Biochemist: What are we starting from?

Structural biologist: A nanobody directed at the UPF0102 protein DHU65_04185 from Bacillota. All structures and outcomes here come from computer prediction, and real binding may differ.

Biochemist: The target sequence is: MNGKEADVQKKITGRAGEKAVADYIKSRKMNVLEKNYVTPFGEIDIIAEDDDYIVFIEVKTRSGDRYGAPSEAVDKTKRKHIVDSAKYYLKVTNSTESFTRFDVAEVFSDNGSYAVNYIEDAFYL

The starting nanobody is: EVQLVESGGGLVQTGDSLRLSCAASGSDEIPLASAWFRQAPGKQRELVARVYKSGSTDYADFAKVRFTISRDTAKQTVYLQMSSLRPEDTAVYYCAVVIDFATYWGQGTQVTVSS

Here is the predicted structure of the unmutated complex.
């Protein structure tokens, strides 16, 4: 594949993973508010809500990872970018009193099937 | 850096009372909102009670009669007074505050209510 075709294929694969997570979130009776939310500080993969929270979700595609490998923590620099982007979202939506949390959704791809390992409160501020 | 420390949890009997405390450090600001949440094994973390900077309060249905949230702004502490405890109140109780568009969580304190 040349670089352009590989880039398109990568984007398609990434979107399929995020769709799997969005479907998982809806099955958990959460409401998806935003997908691929871009801010000056970075991008948030999914923003959702339930009765009590606004939830910021990082989607990690784990294609090719070993079965049973431990989840890696979101590194400190990535956490800061996610937190700054979340604050931006909260400011522009005037969600001054909302409680929030940060989750990670790990997506495993196996022969066209997707599995989601959902980790609530994956990191704190 | 804001840090929250919960205390007051423990093992009690049905009908007992407990008072949970959550001490905040690392900020001079009065939170825009402060709350207690709880999480029982295998369940989602759920709101118990919250108090806004204005003093307004809000309670989950199961908590409206038996629990009271309060705060002492001078001590930067938020309290949950729990009365008439039942086995279904068994959970880890978490304190949370909203400061500058960020939610800070405590580590949780275990409450176990035996028959």
């Amino acid at each position: 594949m040349n670089g352009k075709e590989a880039d398109v294929q990568k984007k398609i694969t990434g979107r399929a993973g995020e769709k799997a997570v969005a479907d998982y979130i809806k099955s958990r009776k959460m409401n998806v508010l935003e997908k691929n939310y871009v801010t000056p500080f970075g991008e948030i993969d999914i923003i959702a809500e339930d009765d009590d929270y606004i939830v910021f979700i990082e989607v990690k595609t784990r294609s090719g990872d070993r079965y049973g490998a431990p989840s890696e923590a979101v590194d400190k620099t990535k956490r800061k970018h996610i937190v700054d982007s979340a604050k931006y979202y909260l400011k522009v939506t005037n969600s001054t009193e909302s409680f929030t949390r940060f989750d990670v959704a790990e997506v495993f791809s196996d022969n066209g099937s997707y599995a989601v390992n959902y980790i609530e409160d994956a990191f704190y501020l | 850096e804001v840090q929250l420390v919960e205390s007051g949890g423990g093992l009690v009997q049905t009908g007992d009372s407990l008072r949970l405390s959550c001490a905040a450090s690392g900020s001079d600001e009065i939170p825009l909102a402060s709350a207690w949440f709880r999480q029982a094994p295998g369940k989602q973390r759920e709101l118990v009670a919250r108090v806004y900077k204005s003093g307004s309060t809000d309670y989950a249905d199961f908590a409206k009669v038996r629990f009271t949230i309060s705060r002492d702004t001078a001590k930067q502490t938020v309290y949950l007074q729990m009365s008439s405890l039942r086995p279904e109140d068994t959970a880890v109780y978490y304190c949370a505050v909203v400061i500058d568009f960020a939610t800070y969580w405590g580590q949780g304190t275990q409450v176990t209510v035996s028959s």

How do they fit together?

Structural biologist: Numbering runs sequentially along each chain, without an antibody scheme. The binder's Ala33, Ala35, Phe37, Arg50, Ala96 and Val98 gather around Phe99, in a target loop. Binder Leu32 and Tyr52 meet that loop at Thr96 and Glu97. In CDR3, Phe101 lies against the target's Leu90, Lys91 and Thr96, while Thr103 hydrogen bonds to target Thr100. The framework reaches the target's Asp52, Tyr53, Glu120, Asp121 and Tyr124.

Biochemist: What does serine 34 to arginine do?

Structural biologist: Predicted binding is about the same, so the starting design stays. Both residues only graze target Phe99 from CDR1, and the new charge finds no partner. Binder Ala102 settles against target Leu125, without evident benefit.

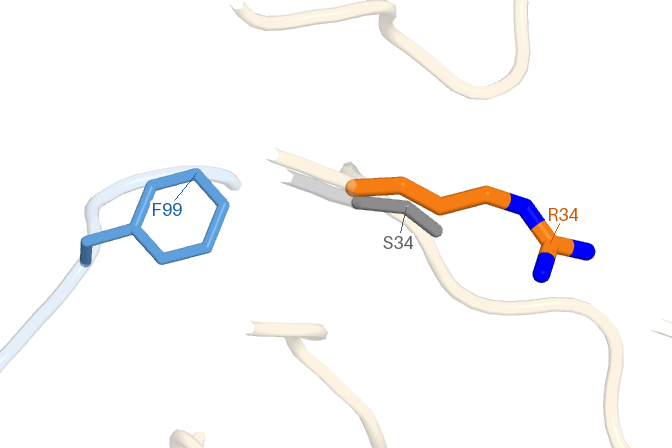
Serine 34 to arginine beside target Phe99, with the old side chain gray, the new one orange and the target blue. These views use one predicted model apiece and draw its polar contacts as dashes; a bond that most other predictions lack is treated as absent in the text.

Biochemist: And valine 98 to leucine?

Structural biologist: That is predicted to impair binding and is dropped. The CDR3 valine rests on target Phe99, whereas the variant has no reliable placement. Leucine is also hydrophobic, so its extra length or different branching may be the problem.

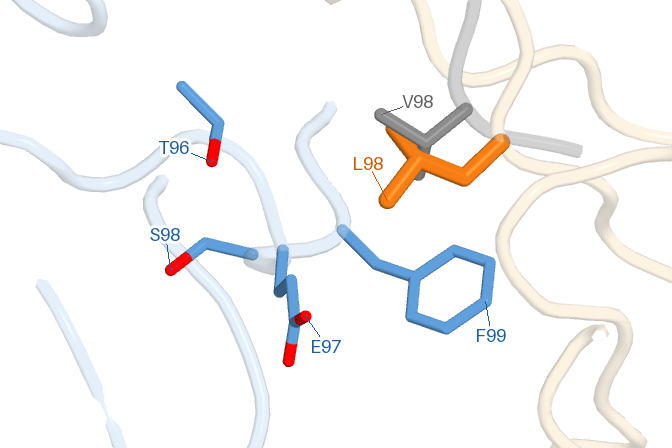
Valine 98 to leucine, with target residues Thr96 through Phe99.

Biochemist: Suppose we combine isoleucine 30 to glutamate, serine 54 to aspartate, isoleucine 99 to leucine and threonine 103 to leucine.

Structural biologist: Together they are expected to hurt badly, leaving the pose uncertain. Of these binder residues, only Thr103 makes steady contact, and leucine lacks its hydroxyl for bonding to target Thr100. That makes it a suspect, though nothing isolates it.

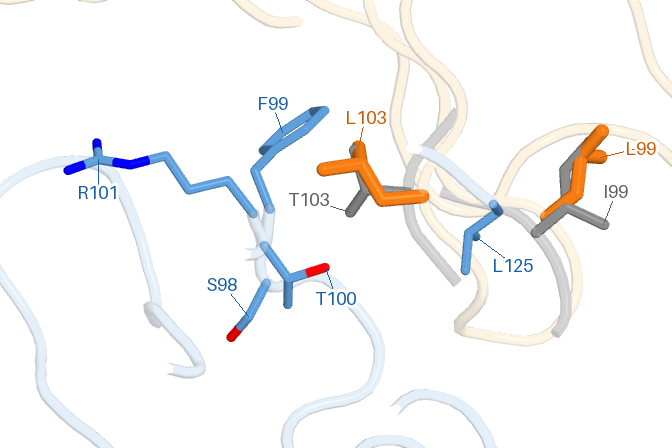
Threonine 103 to leucine and isoleucine 99 to leucine, overlaid on the earlier pose near target Phe99, Thr100 and Arg101.

Biochemist: What about valine 98 to glutamine, aspartate 100 to leucine, phenylalanine 101 to asparagine and threonine 103 to tyrosine?

Structural biologist: This variant is predicted to impair binding severely, with no dependable pose. It turns the CDR3 residues against target Phe99 and Leu90 polar and puts a bulky ring where threonine bonds to target Thr100. Any of these could contribute, so the starting design remains.

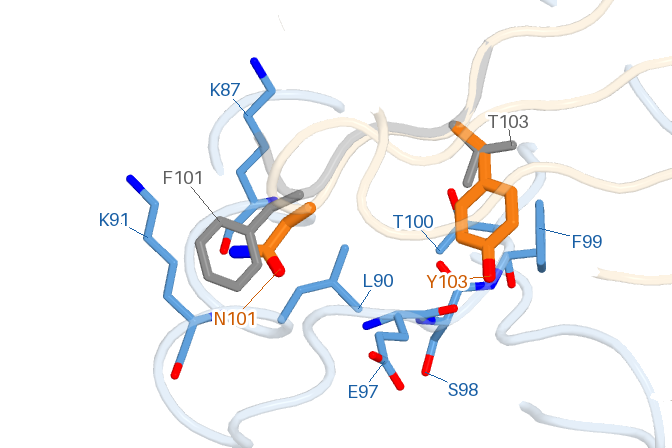
Phenylalanine 101 to asparagine and threonine 103 to tyrosine, superposed on the earlier pose near target Leu90, Lys91 and Thr100.

Biochemist: How does alanine 102 to serine fare?

Structural biologist: Little change is expected, and it is not kept. The CDR3 alanine brushes target Lys87 and Leu125, while serine hydrogen bonds to Lys87. That bond may merely replace ones both groups could make with water.

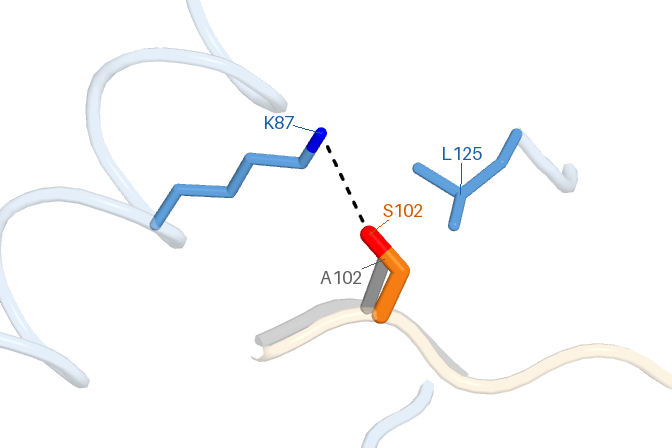
Alanine 102 to serine, with target Lys87 and Leu125.

Biochemist: And alanine 96 to tyrosine?

Structural biologist: It is expected to hurt greatly. The alanine, at the base of CDR3, sits against target Phe99, and with tyrosine no convincing complex emerges. The large ring probably takes space that Phe99 needs.

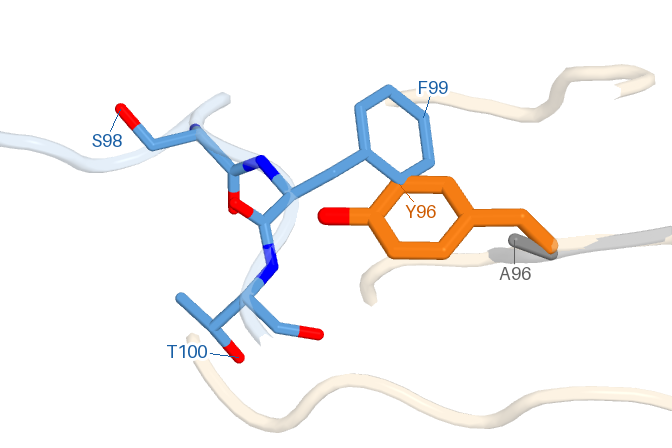
Alanine 96 to tyrosine, laid onto the earlier pose beside target Ser98, Phe99 and Thr100.

Biochemist: What happens with tyrosine 104 to glycine?

Structural biologist: The substitution is predicted to impair binding, and the placement becomes unreliable. Tyrosine leans on target Leu125, the chain's final residue. Glycine removes that surface and may also make CDR3 floppier, so we keep tyrosine.

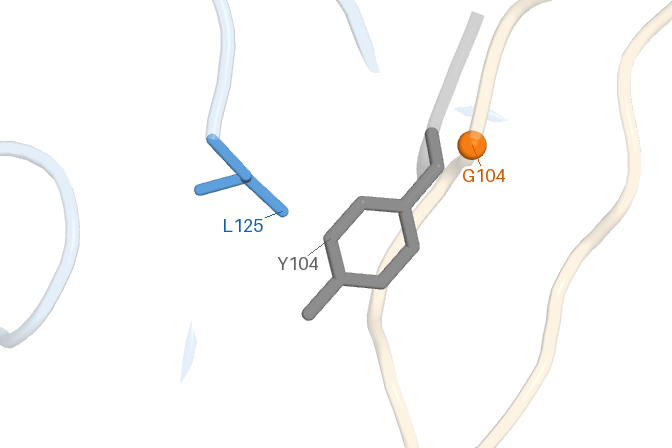
Tyrosine 104 to glycine, next to target Leu125.

Biochemist: What about leucine 32 to alanine?

Structural biologist: That is predicted to improve binding greatly, giving the best design so far. Leucine lies against target Thr96, while alanine meets Glu97, and binder Phe101 gains contact with target Ser95. Trimming CDR1 plausibly lets this target loop nestle closer.

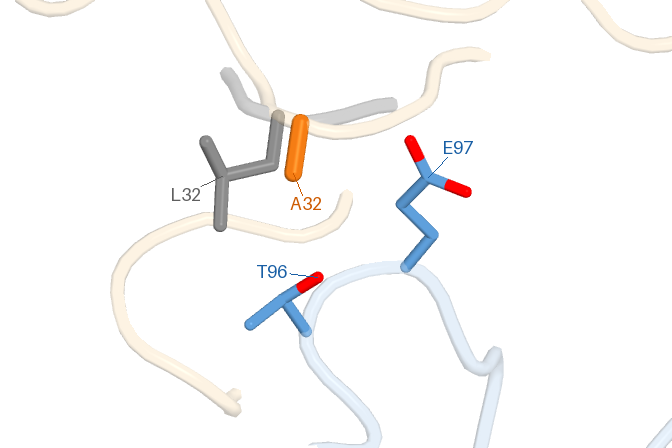
Leucine 32 to alanine, with target Thr96 and Glu97.

Biochemist: On that background, what does serine 34 to threonine do?

Structural biologist: It leaves predicted binding essentially unchanged and is not adopted. Threonine, like serine, only skims target Phe99, so its extra methyl seems to add nothing.

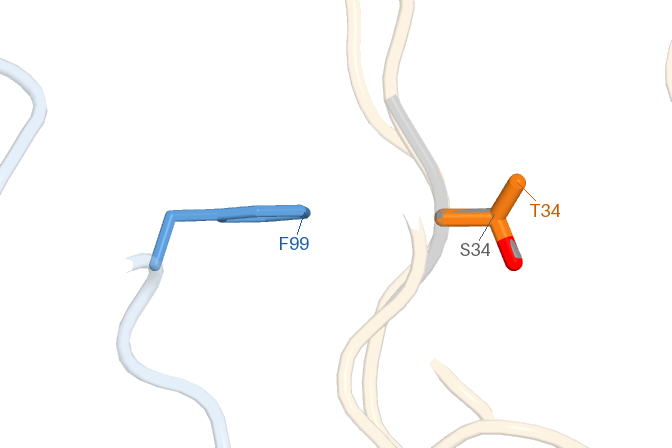
Serine 34 to threonine, near target Phe99.

Biochemist: And phenylalanine 101 to asparagine by itself?

Structural biologist: This is expected to hurt severely. The ring spans target Leu90 and Lys91 in the helix and Ser95 and Thr96 in the adjoining loop. Asparagine retains only Leu90, and binder Val98 loses touch with target Glu97. A small polar amide apparently cannot cover that patch, so phenylalanine stays.

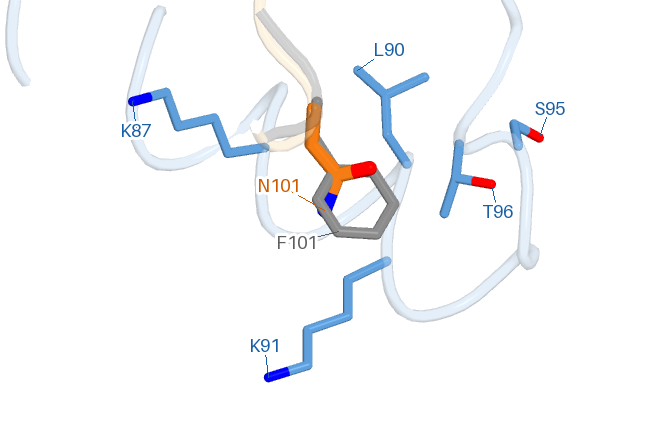
Phenylalanine 101 to asparagine, with target Leu90, Lys91, Ser95 and Thr96.

Biochemist: How about tyrosine 52 to serine?

Structural biologist: It is expected to help, and becomes the best design so far. The CDR2 tyrosine presses on target Glu97, which serine hardly reaches. Glu97 now lies against binder Ala33 instead of Ala32 and Val98. Removing the ring may let the glutamate settle more comfortably.

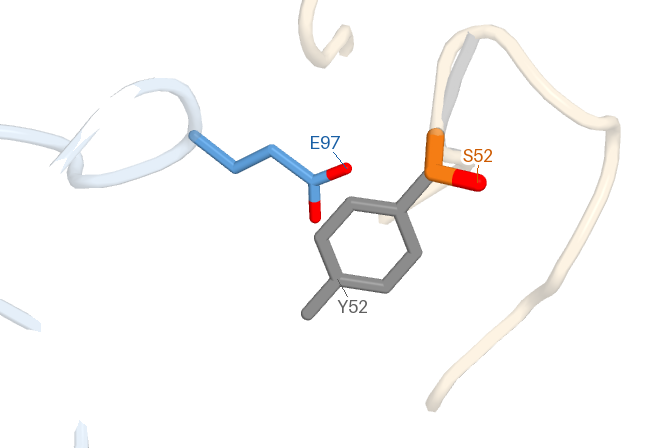
Tyrosine 52 to serine, beside target Glu97.

Biochemist: What does threonine 103 to asparagine do?

Structural biologist: It is predicted to impair binding, so threonine stays. Asparagine keeps the hydrogen bonding to target Thr100, adds a bond to the Ser98 backbone and touches Phe99. However, binder Arg50, Tyr104 and Trp105 lose their packing against target Phe99, Leu125 and Tyr124, respectively. The local gain seems to pull the wider interface out of position.

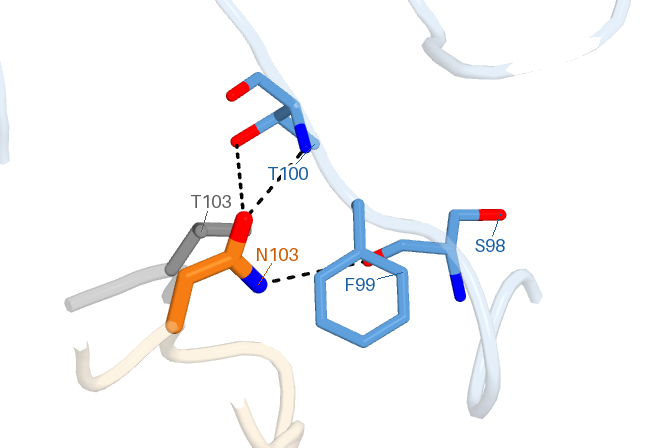
Threonine 103 to asparagine, with target Ser98, Phe99 and Thr100.

Biochemist: Take alanine 32 to proline, serine 34 to glycine, alanine 35 to phenylalanine and aspartate 100 to methionine.

Structural biologist: The combination is expected to hurt badly and yields no trustworthy pose. Only Ala35 has a firm contact beforehand, with target Phe99, which a new ring could crowd. Proline and glycine may also disturb the CDR1 backbone, so the cause is unresolved.

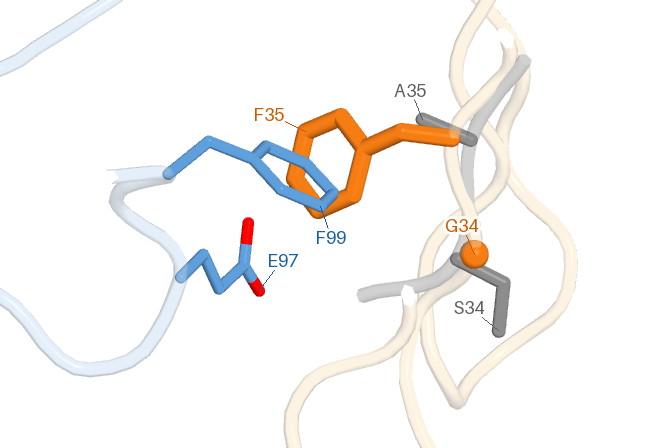
Alanine 35 to phenylalanine and serine 34 to glycine, overlaid on the earlier pose near target Glu97 and Phe99.

Biochemist: And phenylalanine 101 to tyrosine?

Structural biologist: Predicted binding holds about level, and the best design so far is unchanged. Tyrosine covers the same target Leu90, Lys91, Ser95 and Thr96, suggesting that the ring does the work and the hydroxyl is tolerated.

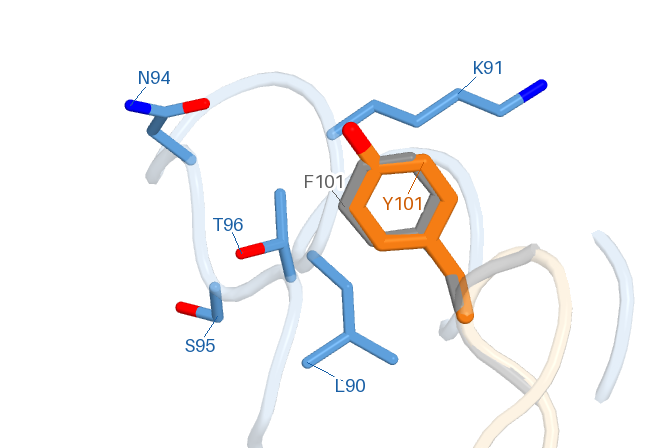
Phenylalanine 101 to tyrosine, with target Leu90, Lys91, Ser95 and Thr96.

Biochemist: What if phenylalanine 101 to tyrosine comes with arginine 50 to lysine, alanine 96 to leucine and aspartate 100 to tyrosine?

Structural biologist: That set is predicted to impair binding and is discarded. Binder Tyr101 keeps its contacts, Lys50 and Leu96 still meet target Phe99, and Tyr100 only brushes target Lys91. But in the framework, Phe37 shifts from target Phe99 to Asp52, and Leu47 loses its hold on Asp52. Extra bulk at binder position 96 could explain this, though it is not isolated.

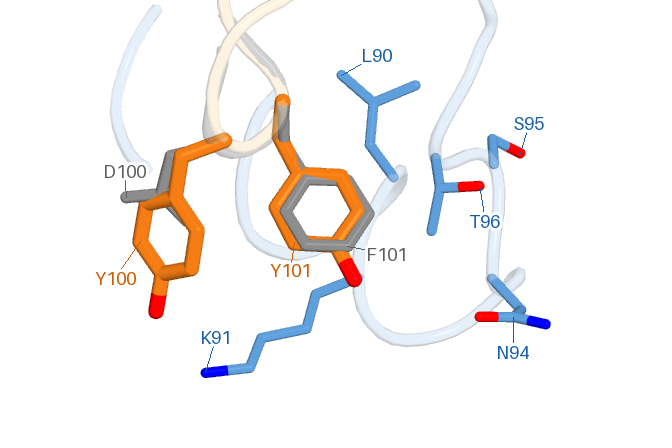
Phenylalanine 101 to tyrosine and aspartate 100 to tyrosine, with target Leu90, Lys91 and Asn94 through Thr96.

Biochemist: What does serine 34 to threonine do with Ser52 in place?

Structural biologist: Again, no real change is expected, and serine stays. Either side chain makes only glancing contact with target Phe99.

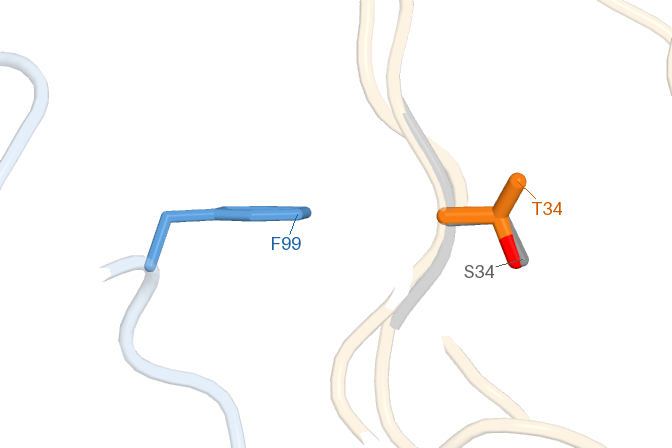
Serine 34 to threonine, alongside target Phe99.

Biochemist: Consider alanine 33 to leucine, serine 52 to glutamate, threonine 103 to methionine and tyrosine 104 to serine.

Structural biologist: They are predicted to impair binding severely, with no credible placement. Leucine could crowd target Glu97 and Phe99, and glutamate could repel Glu97. Methionine lacks the hydroxyl for target Thr100, and serine lacks the ring for Leu125. These possibilities cannot be separated, and none of the substitutions is kept.

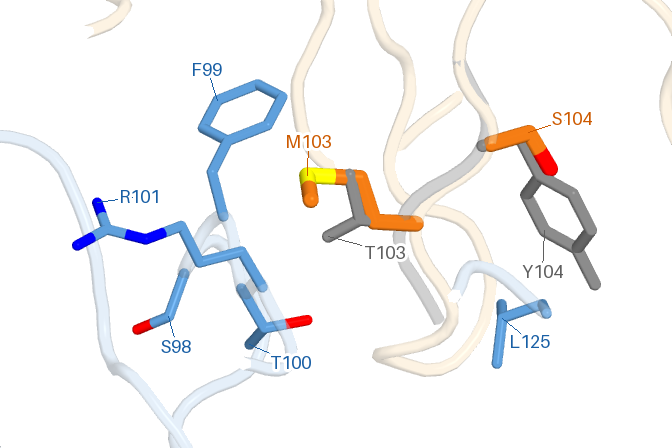
Threonine 103 to methionine and tyrosine 104 to serine, superposed on the earlier pose near target Thr100 and Leu125.

Biochemist: And serine 34 to arginine on the current background?

Structural biologist: It is expected neither to help nor to hurt, and is set aside. Even arginine scarcely meets target Phe99, so this side chain probably points away from the interface.

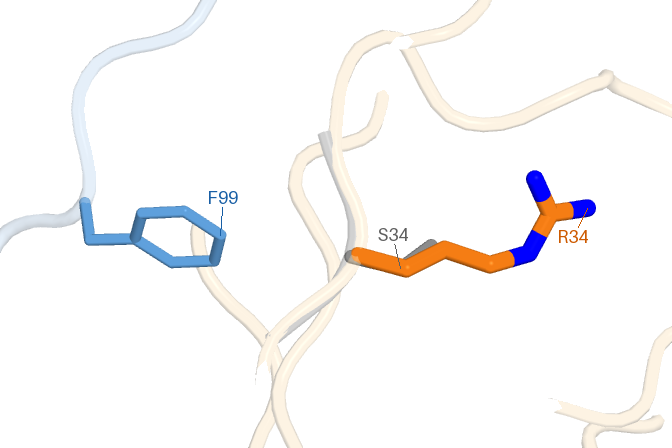
Serine 34 to arginine, near target Phe99.

Biochemist: What about isoleucine 30 to glutamate, serine 34 to threonine, arginine 50 to lysine and phenylalanine 101 to tyrosine?

Structural biologist: This variant is predicted to improve binding, and all its substitutions are kept. Binder position 30 still has no steady contact, Thr34 grazes target Phe99, Lys50 rests on it as arginine does, and Tyr101 covers the same patch as phenylalanine. The contacts do not explain the gain. Thr34 and Tyr101 are each neutral alone, which leaves Glu30, Lys50 or a joint effect.

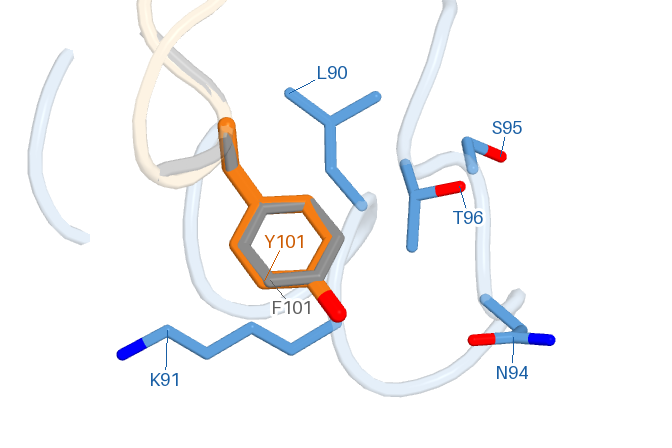
Phenylalanine 101 to tyrosine, against target Leu90, Lys91, Ser95 and Thr96.

Biochemist: Which design comes out best overall?

Structural biologist: That one, with a confidently modelled interface and far better predicted binding than the start. It carries Glu30, Ala32, Thr34, Lys50, Ser52 and Tyr101.

Its sequence is: EVQLVESGGGLVQTGDSLRLSCAASGSDEEPAATAWFRQAPGKQRELVAKVSKSGSTDYADFAKVRFTISRDTAKQTVYLQMSSLRPEDTAVYYCAVVIDYATYWGQGTQVTVSS

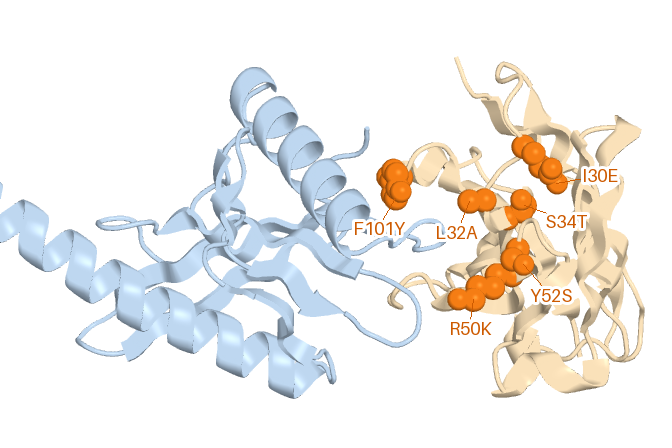
The final complex, with the target pale blue, the binder pale orange and side chains that differ from the start as orange spheres.

Biochemist: So what does this target want from a binder?

Structural biologist: The predictions favor a snug pocket for target Phe99, lined by the binder's small Ala33, Ala35, Ala96 and Val98, along with Phe37 and Lys50. They favor an aromatic ring at binder position 101 across target Leu90, Lys91, Ser95 and Thr96, and threonine at 103 bonding to target Thr100. Framework Arg45, Leu47 and Trp105 hold the target's Asp52, Tyr53 and Tyr124, although they are never varied.

Small side chains are favored at binder positions 32 and 52, apparently leaving room for target Thr96 and Glu97, while position 34 is permissive. On the same computed evidence, avoid enlarging binder positions 96 and 98, removing the ring at 101, putting glycine at 104, or adding a hydrogen bond at the cost of the surrounding packing.